# Reading the interface between a minibinder and a TPR-like protein

The starting design is a 73-residue minibinder that lays its strands and a loop against a largely helical target: a TPR-like protein from the fungal group leotiomyceta, or possibly one domain of it.

Target sequence: MANLAATYGNQGRWKEAEELEVQVMESRRRVLRQEHPDMLTSMANLTVTYKNQGRWKEAEELEVQVMEMRKRVLGQEHPSTLNNMANLAVTYRNQGRWKEAEELFVQVIEMRKRVLGQEHPSTLNSIANLTATYRNQG

Starting binder sequence: DPDRVQAVIVPERYRLDGEDRLVYLVNVSTPADSLGSIEMLFRSEDDAERAASILRGRRMSPAVLREARALRR

A model of the two together, with the target as the first chain:
Amino acid sequence: MANLAATYGNQGRWKEAEELEVQVMESRRRVLRQEHPDMLTSMANLTVTYKNQGRWKEAEELEVQVMEMRKRVLGQEHPSTLNNMANLAVTYRNQGRWKEAEELFVQVIEMRKRVLGQEHPSTLNSIANLTATYRNQG
Amino acid sequence: DPDRVQAVIVPERYRLDGEDRLVYLVNVSTPADSLGSIEMLFRSEDDAERAASILRGRRMSPAVLREARALRR
């Protein structure tokens, strides 16, 4: 079920993907703790579906929930937590919220340099995203 | 190339029911990703590495994602 939902989303059938992902998430919520890694992964992938549908506020709200749970369970500087922070920054950027996006990207870059190293692909992606943020609107 | 897939494997240690559990998150993105990253969760590091190998350097597509996800068994 989870694989089908993600497959539909990537094939551009976002409404079908949302229905399947919500169904999987609700089923998991009944049997798993909210902080279970399968639950967090389901929620994170649903945010991508929301963003593809232009539902930025719903994506943001869900991304904040996942980020907060990962901060508590994995730690603030854990690579998965930093991935959530980076994804939230992308959400802010797509909403035109440049200052909030910049603040998050700067934090993510600092932490990724320390945790993963300066030349790690994730660190370089964060730097590229911040640079693009500056060049698009300054 | 901004459309080429990057796949990063992230070990995640959870404390569930008083026990430490180790899973492997494959974070899938492209440099030009305007929607953020997609996540695949594996219980085996070998499966995560095989999935990442399938993904890396390819263009993002439903077929490539489906192939990588099939390793989750």

The binder's first strand runs past the target's Asn125, His120, Pro79 and Leu74 to His36 and Pro37. Its third strand meets the target's Asp38, Asn45 and Arg70, and the loop before that strand reaches Lys51, Trp56 and Asn87.

All structures and changes in binding here come from computer prediction, with no laboratory measurement. Each variant is built on and compared with the baseline, the best design so far.

## The strands and the adjoining loop

What happens if binder Val10 goes to Ser and Ser37 to Leu? Val10 rests on the target's Pro79, while Ser37 hydrogen-bonds to its Asn87 through both backbone and side chain. The variant is predicted to bind worse. Ser10 finds no lasting partner, Leu37 trades the side-chain bond for packing, and the binder shifts, loosening other first-strand contacts. Lost nonpolar cover over the proline may contribute, but the edits cannot be separated.

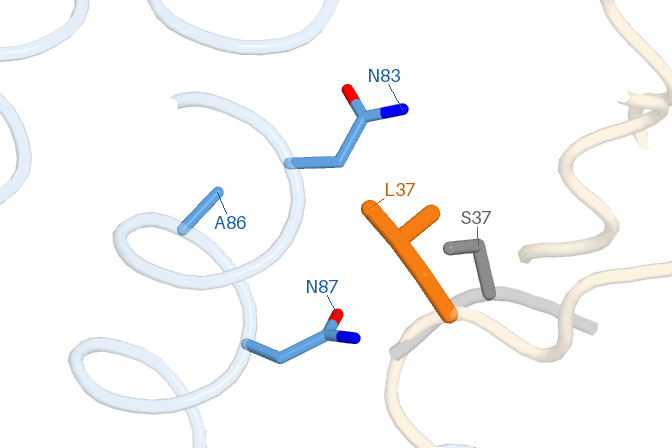
Ser37 to Leu beside the target's Asn83, Ala86 and Asn87, with the old side chain gray, the new one orange and target residues blue. In every panel, a dashed line is a polar contact in that particular model; some don't hold up in repeat predictions, and the text doesn't count them.

Binder Glu39 forms a salt bridge with the target's Arg70 and a backbone hydrogen bond with its Asn45. How does Glu39 to Met fare? Predicted affinity falls sharply, and the model can no longer place the binder with confidence. Methionine has similar reach but no charge, so the likely cost is leaving the arginine without its partner.

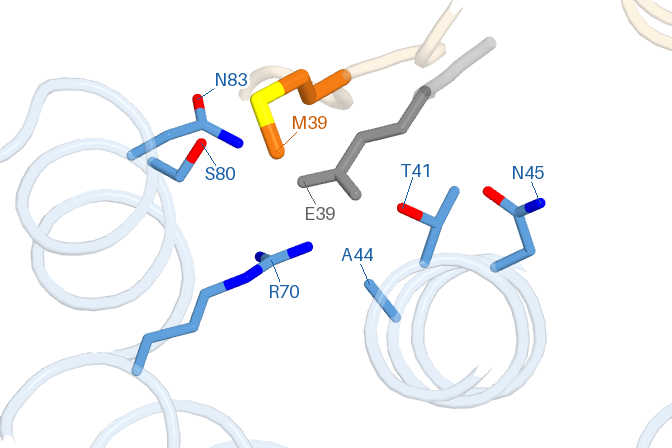
Glu39 to Met, with the target's Asn45, Arg70 and Asn83.

What about Gln6 to Thr together with Leu25 to Phe? Binder Gln6 hydrogen-bonds to the target's Asn125, and Leu25 just grazes its Thr41, Arg70 and Ser80. The pair is predicted to be very damaging. Thr6 lies against the target's Pro121 instead, and Phe25 still makes only glancing contact. The shorter threonine may be unable to reach Asn125, or the ring may suit this polar patch poorly.

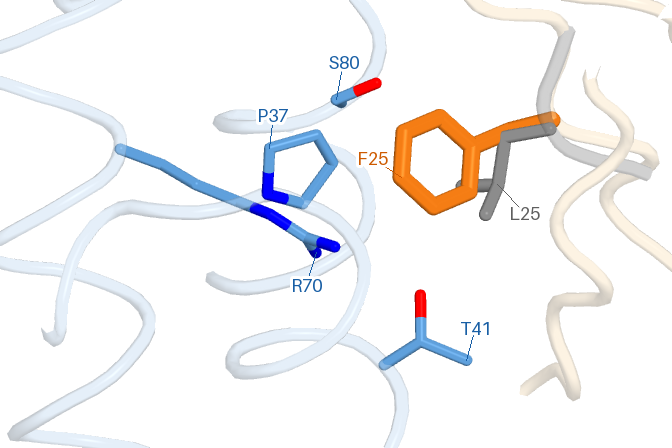
Leu25 to Phe among the target's Pro37, Thr41, Arg70 and Ser80.

Binder Glu12 lies against the target's Leu74 and Ser80 and hydrogen-bonds to the serine. What follows from reversing its charge, Glu12 to Arg? By the model, the variant is much less likely to bind. No reliable pose emerges, so new contacts cannot be read. Plausibly, a long, positive side chain is unwelcome so near the target's Arg70.

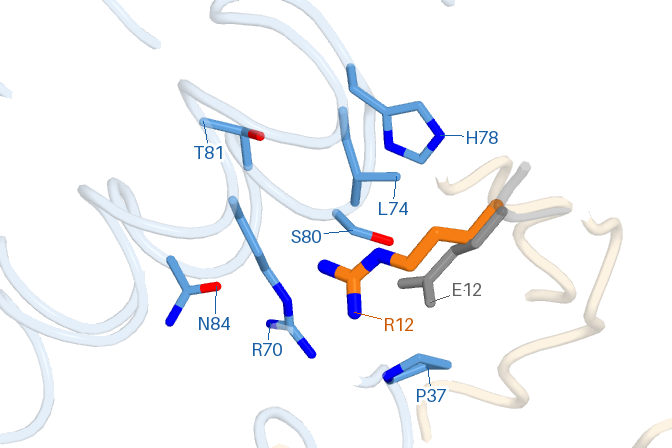
Glu12 to Arg, with the variant laid onto the baseline pose near the target's Arg70, Leu74 and Ser80.

## The second helix, the strands and nearby loops

In the binder's second helix, Pro62 sits against the target's Asn10. What does Pro62 to Asp do? Predicted affinity hardly moves. Asp62 only brushes the target's Arg13, and the binder shifts, gaining contacts with the target's Asn45 and Trp14 while losing hydrogen bonds to His78, Lys51 and Asn87. These changes may cancel, and the baseline keeps its proline.

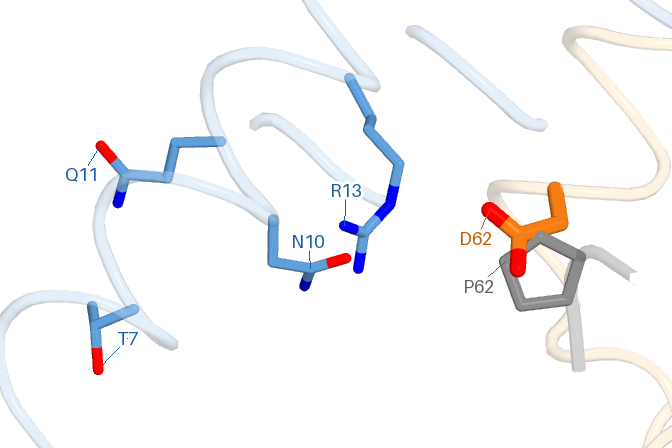
Pro62 to Asp near the target's Thr7, Asn10, Gln11 and Arg13.

How do Leu25 to Asn and Met60 to Ala fare together? Binder Leu25 lightly touches the target's Thr41, Arg70 and Ser80, and Met60, in a loop, has no consistent partner. The variant is predicted to bind better and becomes the baseline, carrying both edits forward. Asn25 grazes the same residues, and Ala60 makes no firm contact. Binder Ser37 moves its side-chain bond from the target's Asn87 to Asn83, and binder Arg72 no longer sits close to the target's like-charged Arg28. Smaller side chains may let the binder settle more easily, but neither edit can claim the gain alone.

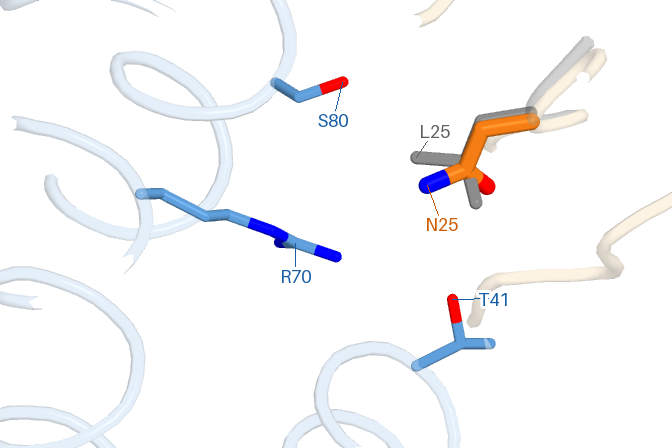
Leu25 to Asn beside the target's Thr41, Arg70 and Ser80.

Binder Glu12 still bonds to the target's Ser80, and Leu41 covers its Pro37 and Asp38. What if Glu12 goes to Gln and Leu41 to Tyr? Predicted affinity decreases steeply. Gln12 keeps the serine bond but moves from the target's Leu74 toward His78 and Pro79. Tyr41 leaves Pro37 and Asp38 for Thr41 and also bonds to Ser80, while binder Pro11 loses its backbone bond to His78. Either the missing charge or the larger ring could be responsible.

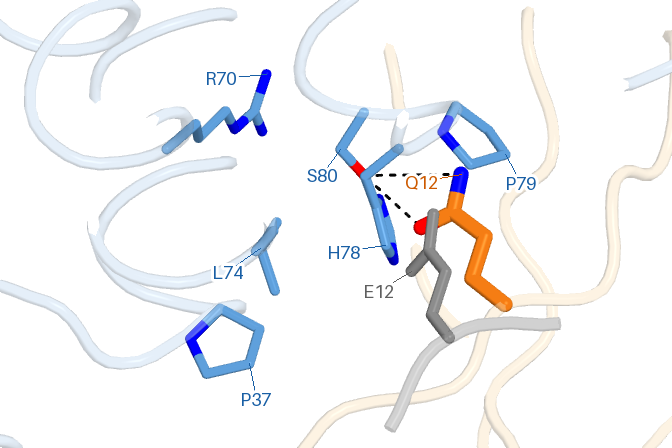
Glu12 to Gln, with the target's Leu74, His78, Pro79 and Ser80.

## The edges of the interface

Binder Leu16 leans on the target's His36 and Pro37, whereas Pro31 has no regular contact. Do Leu16 to Met and Pro31 to Gly make a difference? The pair is predicted to be tolerated, with no real gain, and is not kept. Met16 stays on His36, and Gly31 remains free of the target. Another nonpolar side chain seems able to serve at position 16.

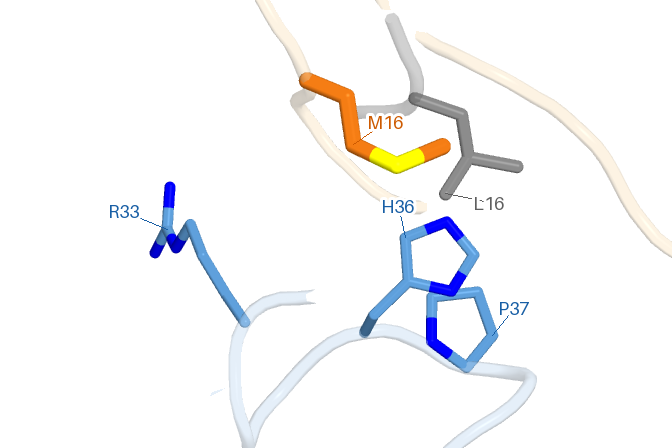
Leu16 to Met beside the target's Arg33, His36 and Pro37.

What comes of Arg13 to Lys with Leu35 to Tyr? Binder Arg13 skims the target's Leu74, while Leu35 nestles against its Lys51, Asn52 and Trp56, with a backbone bond to Lys51. Predicted binding is about the same, so the baseline stands. Lys13 remains marginal, and Tyr35 reproduces the leucine's contacts. The ring probably supplies an equivalent nonpolar surface.

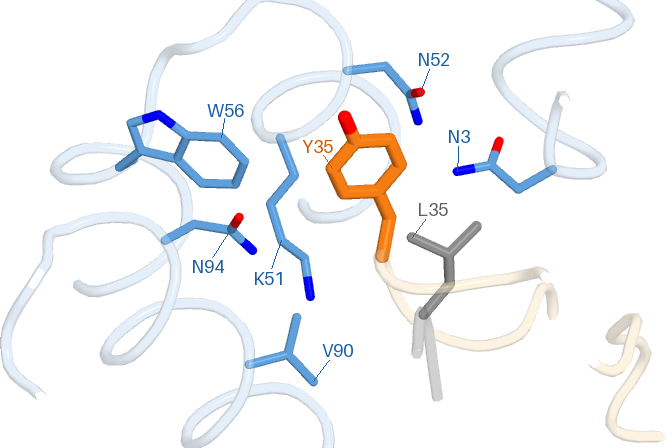
Leu35 to Tyr against the target's Lys51, Asn52 and Trp56.

Binder Asp33 sits in the same loop without a stable target contact. Does Asp33 to Gln matter? The model finds the variant about as likely to bind, and it is set aside. Gln33 gains no partner either, which probably explains why removing the charge matters little.

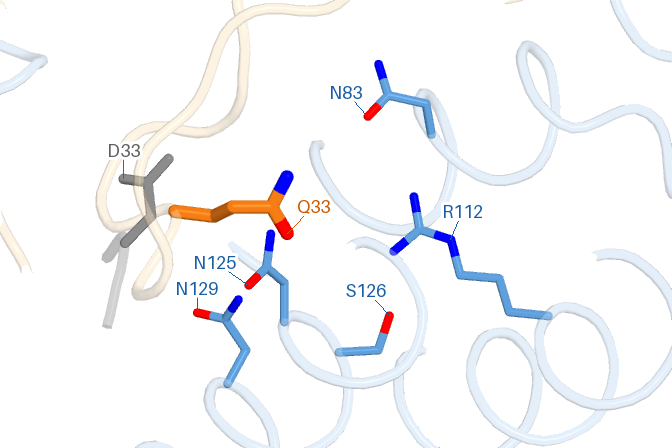
Asp33 to Gln, with the target's Arg112, Asn125 and Asn129.

And Glu45 to Arg with Asp46 to Ala, in the binder's first helix, where neither residue engages the target? Predicted affinity holds level, leaving the baseline unchanged. The new side chains also stay clear of the target, presumably too far away for the charge change to register.

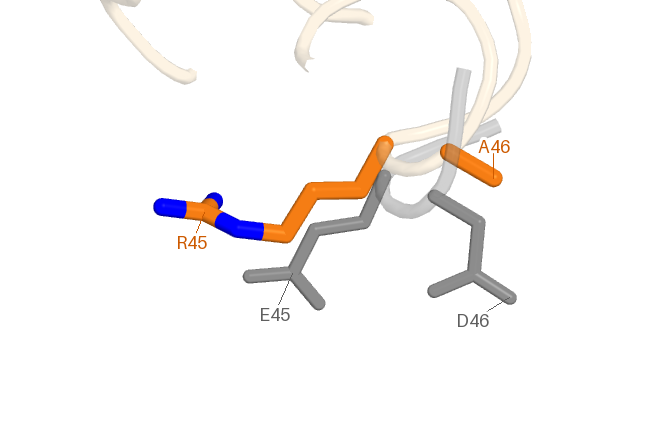
Glu45 to Arg and Asp46 to Ala, with no target residue near enough to draw.

How does the interface respond to Leu16 to Phe and Asn25 to Val? Binder Leu16 touches the target's His36 and Pro37, and Asn25 skirts its Thr41, Arg70 and Ser80. The edits are predicted to be tolerated but bring no advantage, and neither is adopted. Phe16 keeps both contacts, and Val25 brushes only Thr41. This suggests that position 25 need not be polar, and that modest size may matter more.

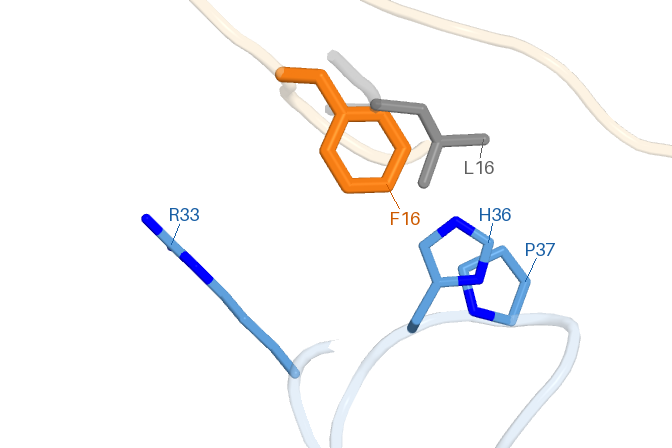
Leu16 to Phe next to the target's Arg33, His36 and Pro37.

## The loops and the central strands

Binder Arg43, just beyond the third strand, forms a salt bridge with the target's Asp38 in the starting design but has no dependable contact in the present baseline. What does Arg43 to Tyr bring? Predicted affinity rises markedly, and this variant becomes the baseline. Tyr43 both lies against Asp38 and hydrogen-bonds to it. Binder Arg72 now forms a salt bridge with that aspartate, though it also comes near the target's Arg28 again, and Ser37 regains its side-chain bond to Asn87. A rigid ring with a hydroxyl may hold the aspartate more steadily than a flexible arginine, while leaving room for Arg72.

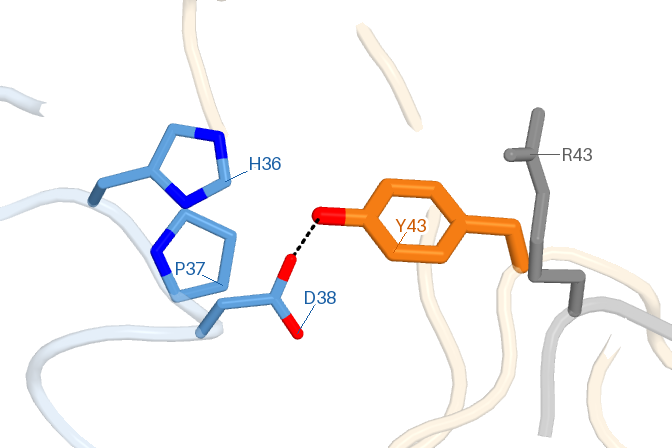
Arg43 to Tyr beside the target's His36, Pro37 and Asp38.

Binder Leu35 now contacts the target's Ala5 as well as Lys51, Asn52 and Trp56. Where does Leu35 to Lys lead? The variant is predicted to bind far worse. The binder adopts a different pose, in which Lys35 makes a backbone bond to the target's Arg93 and abandons the old patch. Since tyrosine is accepted here, the likely trouble is putting a positive charge on a packing surface beside Lys51.

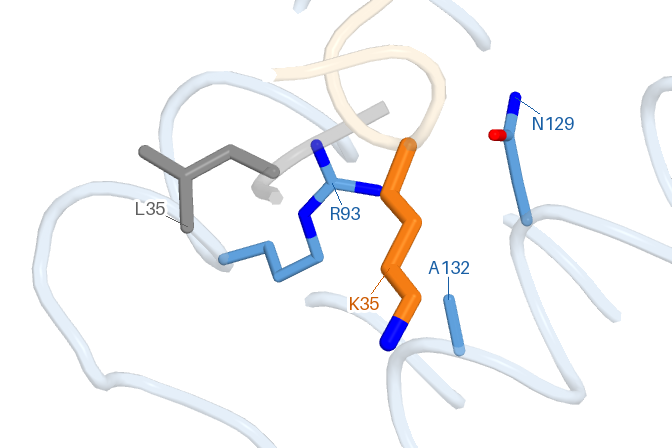
Leu35 to Lys, with the baseline binder laid onto the new pose near the target's Arg93, Asn129 and Ala132.

What if Asn25 goes to His and Ala60 to Phe? Binder Asn25 has its light contacts around the target's Thr41, and Ala60 now just reaches its Leu4 and Thr7. A large fall in affinity is predicted. His25 hydrogen-bonds to Thr41, but Phe60 finds no lasting contact, and binder Val28 and Leu35 come away from the target's Leu4 and Ala5. Extra bulk at either position may disturb the seating. Both variants with a ring at position 25 fare badly, though each carries a second edit.

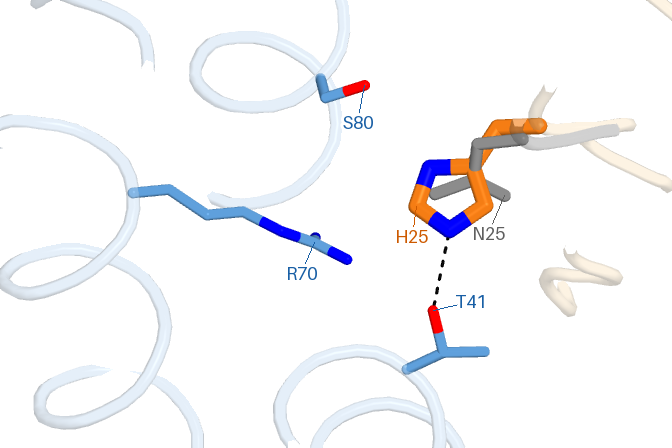
Asn25 to His among the target's Thr41, Arg70 and Ser80.

Binder Leu41 spans the target's Pro37, Asp38 and Thr41. What is the effect of Leu41 to Lys? The edit is predicted to be damaging. Lys41 gains a hydrogen bond to Thr41 but brings its charge close to the target's Arg70, and binder Arg72 loses its salt bridge to Asp38. Repulsion and the lost bridge probably outweigh the new bond.

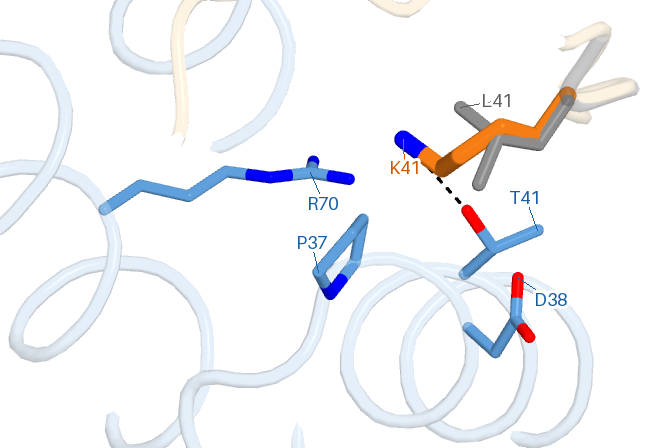
Leu41 to Lys, with the target's Pro37, Asp38, Thr41 and Arg70.

On the second strand, binder Asn27 is only just in touch with the target's Asn83. How does Asn27 to Met turn out? Predicted affinity decreases. Met27 presses against the target's Ser80 and Asn83, but binder Glu12 loses its packing on Ser80, Val8 on His120 and Leu35 on Ala5. The longer side chain seems to gain contact at the expense of the wider fit.

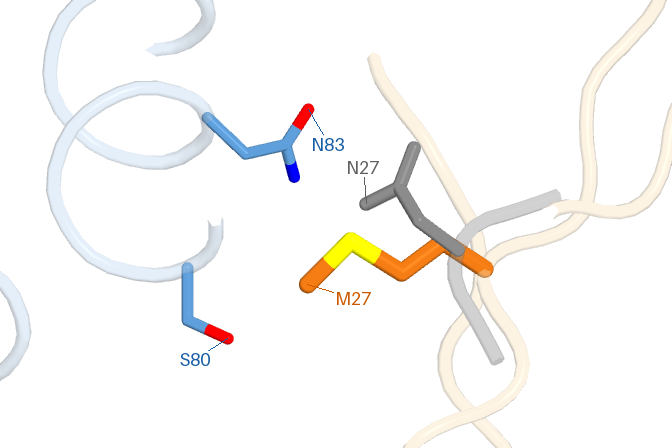
Asn27 to Met facing the target's Ser80 and Asn83.

Binder Val10 still rests on the target's Pro79. Does Val10 to Ile change anything? Predicted binding is essentially unchanged, and valine stays. Ile10 covers the same proline, so its extra carbon apparently adds little.

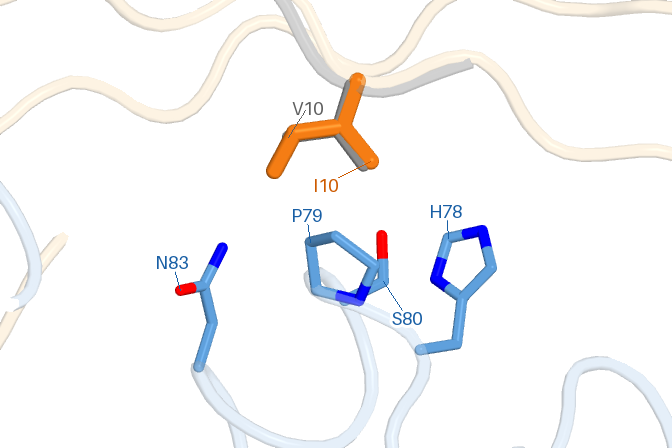
Val10 to Ile near the target's His78, Pro79 and Ser80.

## The whole interface

The best design carries Leu25 to Asn, Met60 to Ala and Arg43 to Tyr. It is predicted to bind far better than the starting design, and its interface is modelled with confidence.

Final binder sequence: DPDRVQAVIVPERYRLDGEDRLVYNVNVSTPADSLGSIEMLFYSEDDAERAASILRGRRASPAVLREARALRR

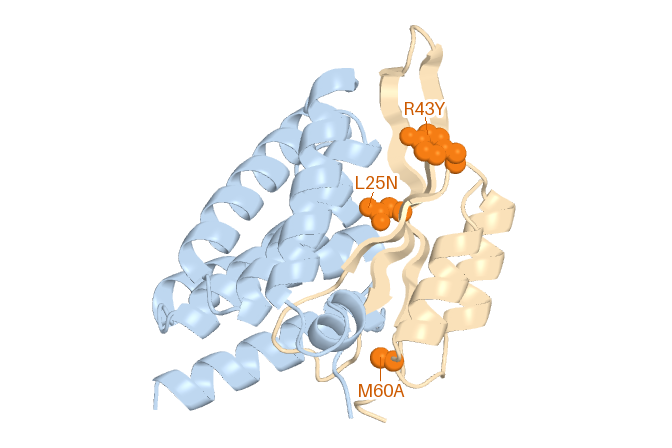
The final complex, with the target pale blue, the binder pale orange and the side chains that differ from the start as orange spheres.

The predictions favor glutamate at binder position 39, paired with the target's Arg70, and at position 12, against its Leu74 and Ser80. They favor tyrosine at 43, packing on and hydrogen-bonding to the target's Asp38, which also pairs with binder Arg72.

Around these polar anchors, the model prefers uncharged packing residues: leucine or tyrosine at binder position 35 against the target's Lys51 and Trp56, leucine at 41 over its Pro37, and valine or isoleucine at 10 on its Pro79. Position 16 accepts leucine, methionine or phenylalanine. Modest side chains at 25 and 60, and glutamine at 6, also appear preferable, although that evidence comes only from paired edits.

The predictions argue against positive charge at binder positions 12, 35 and 41, against losing the acid at 39, and against methionine at 27. On this target, an added contact seems of little use if it unseats those already in place.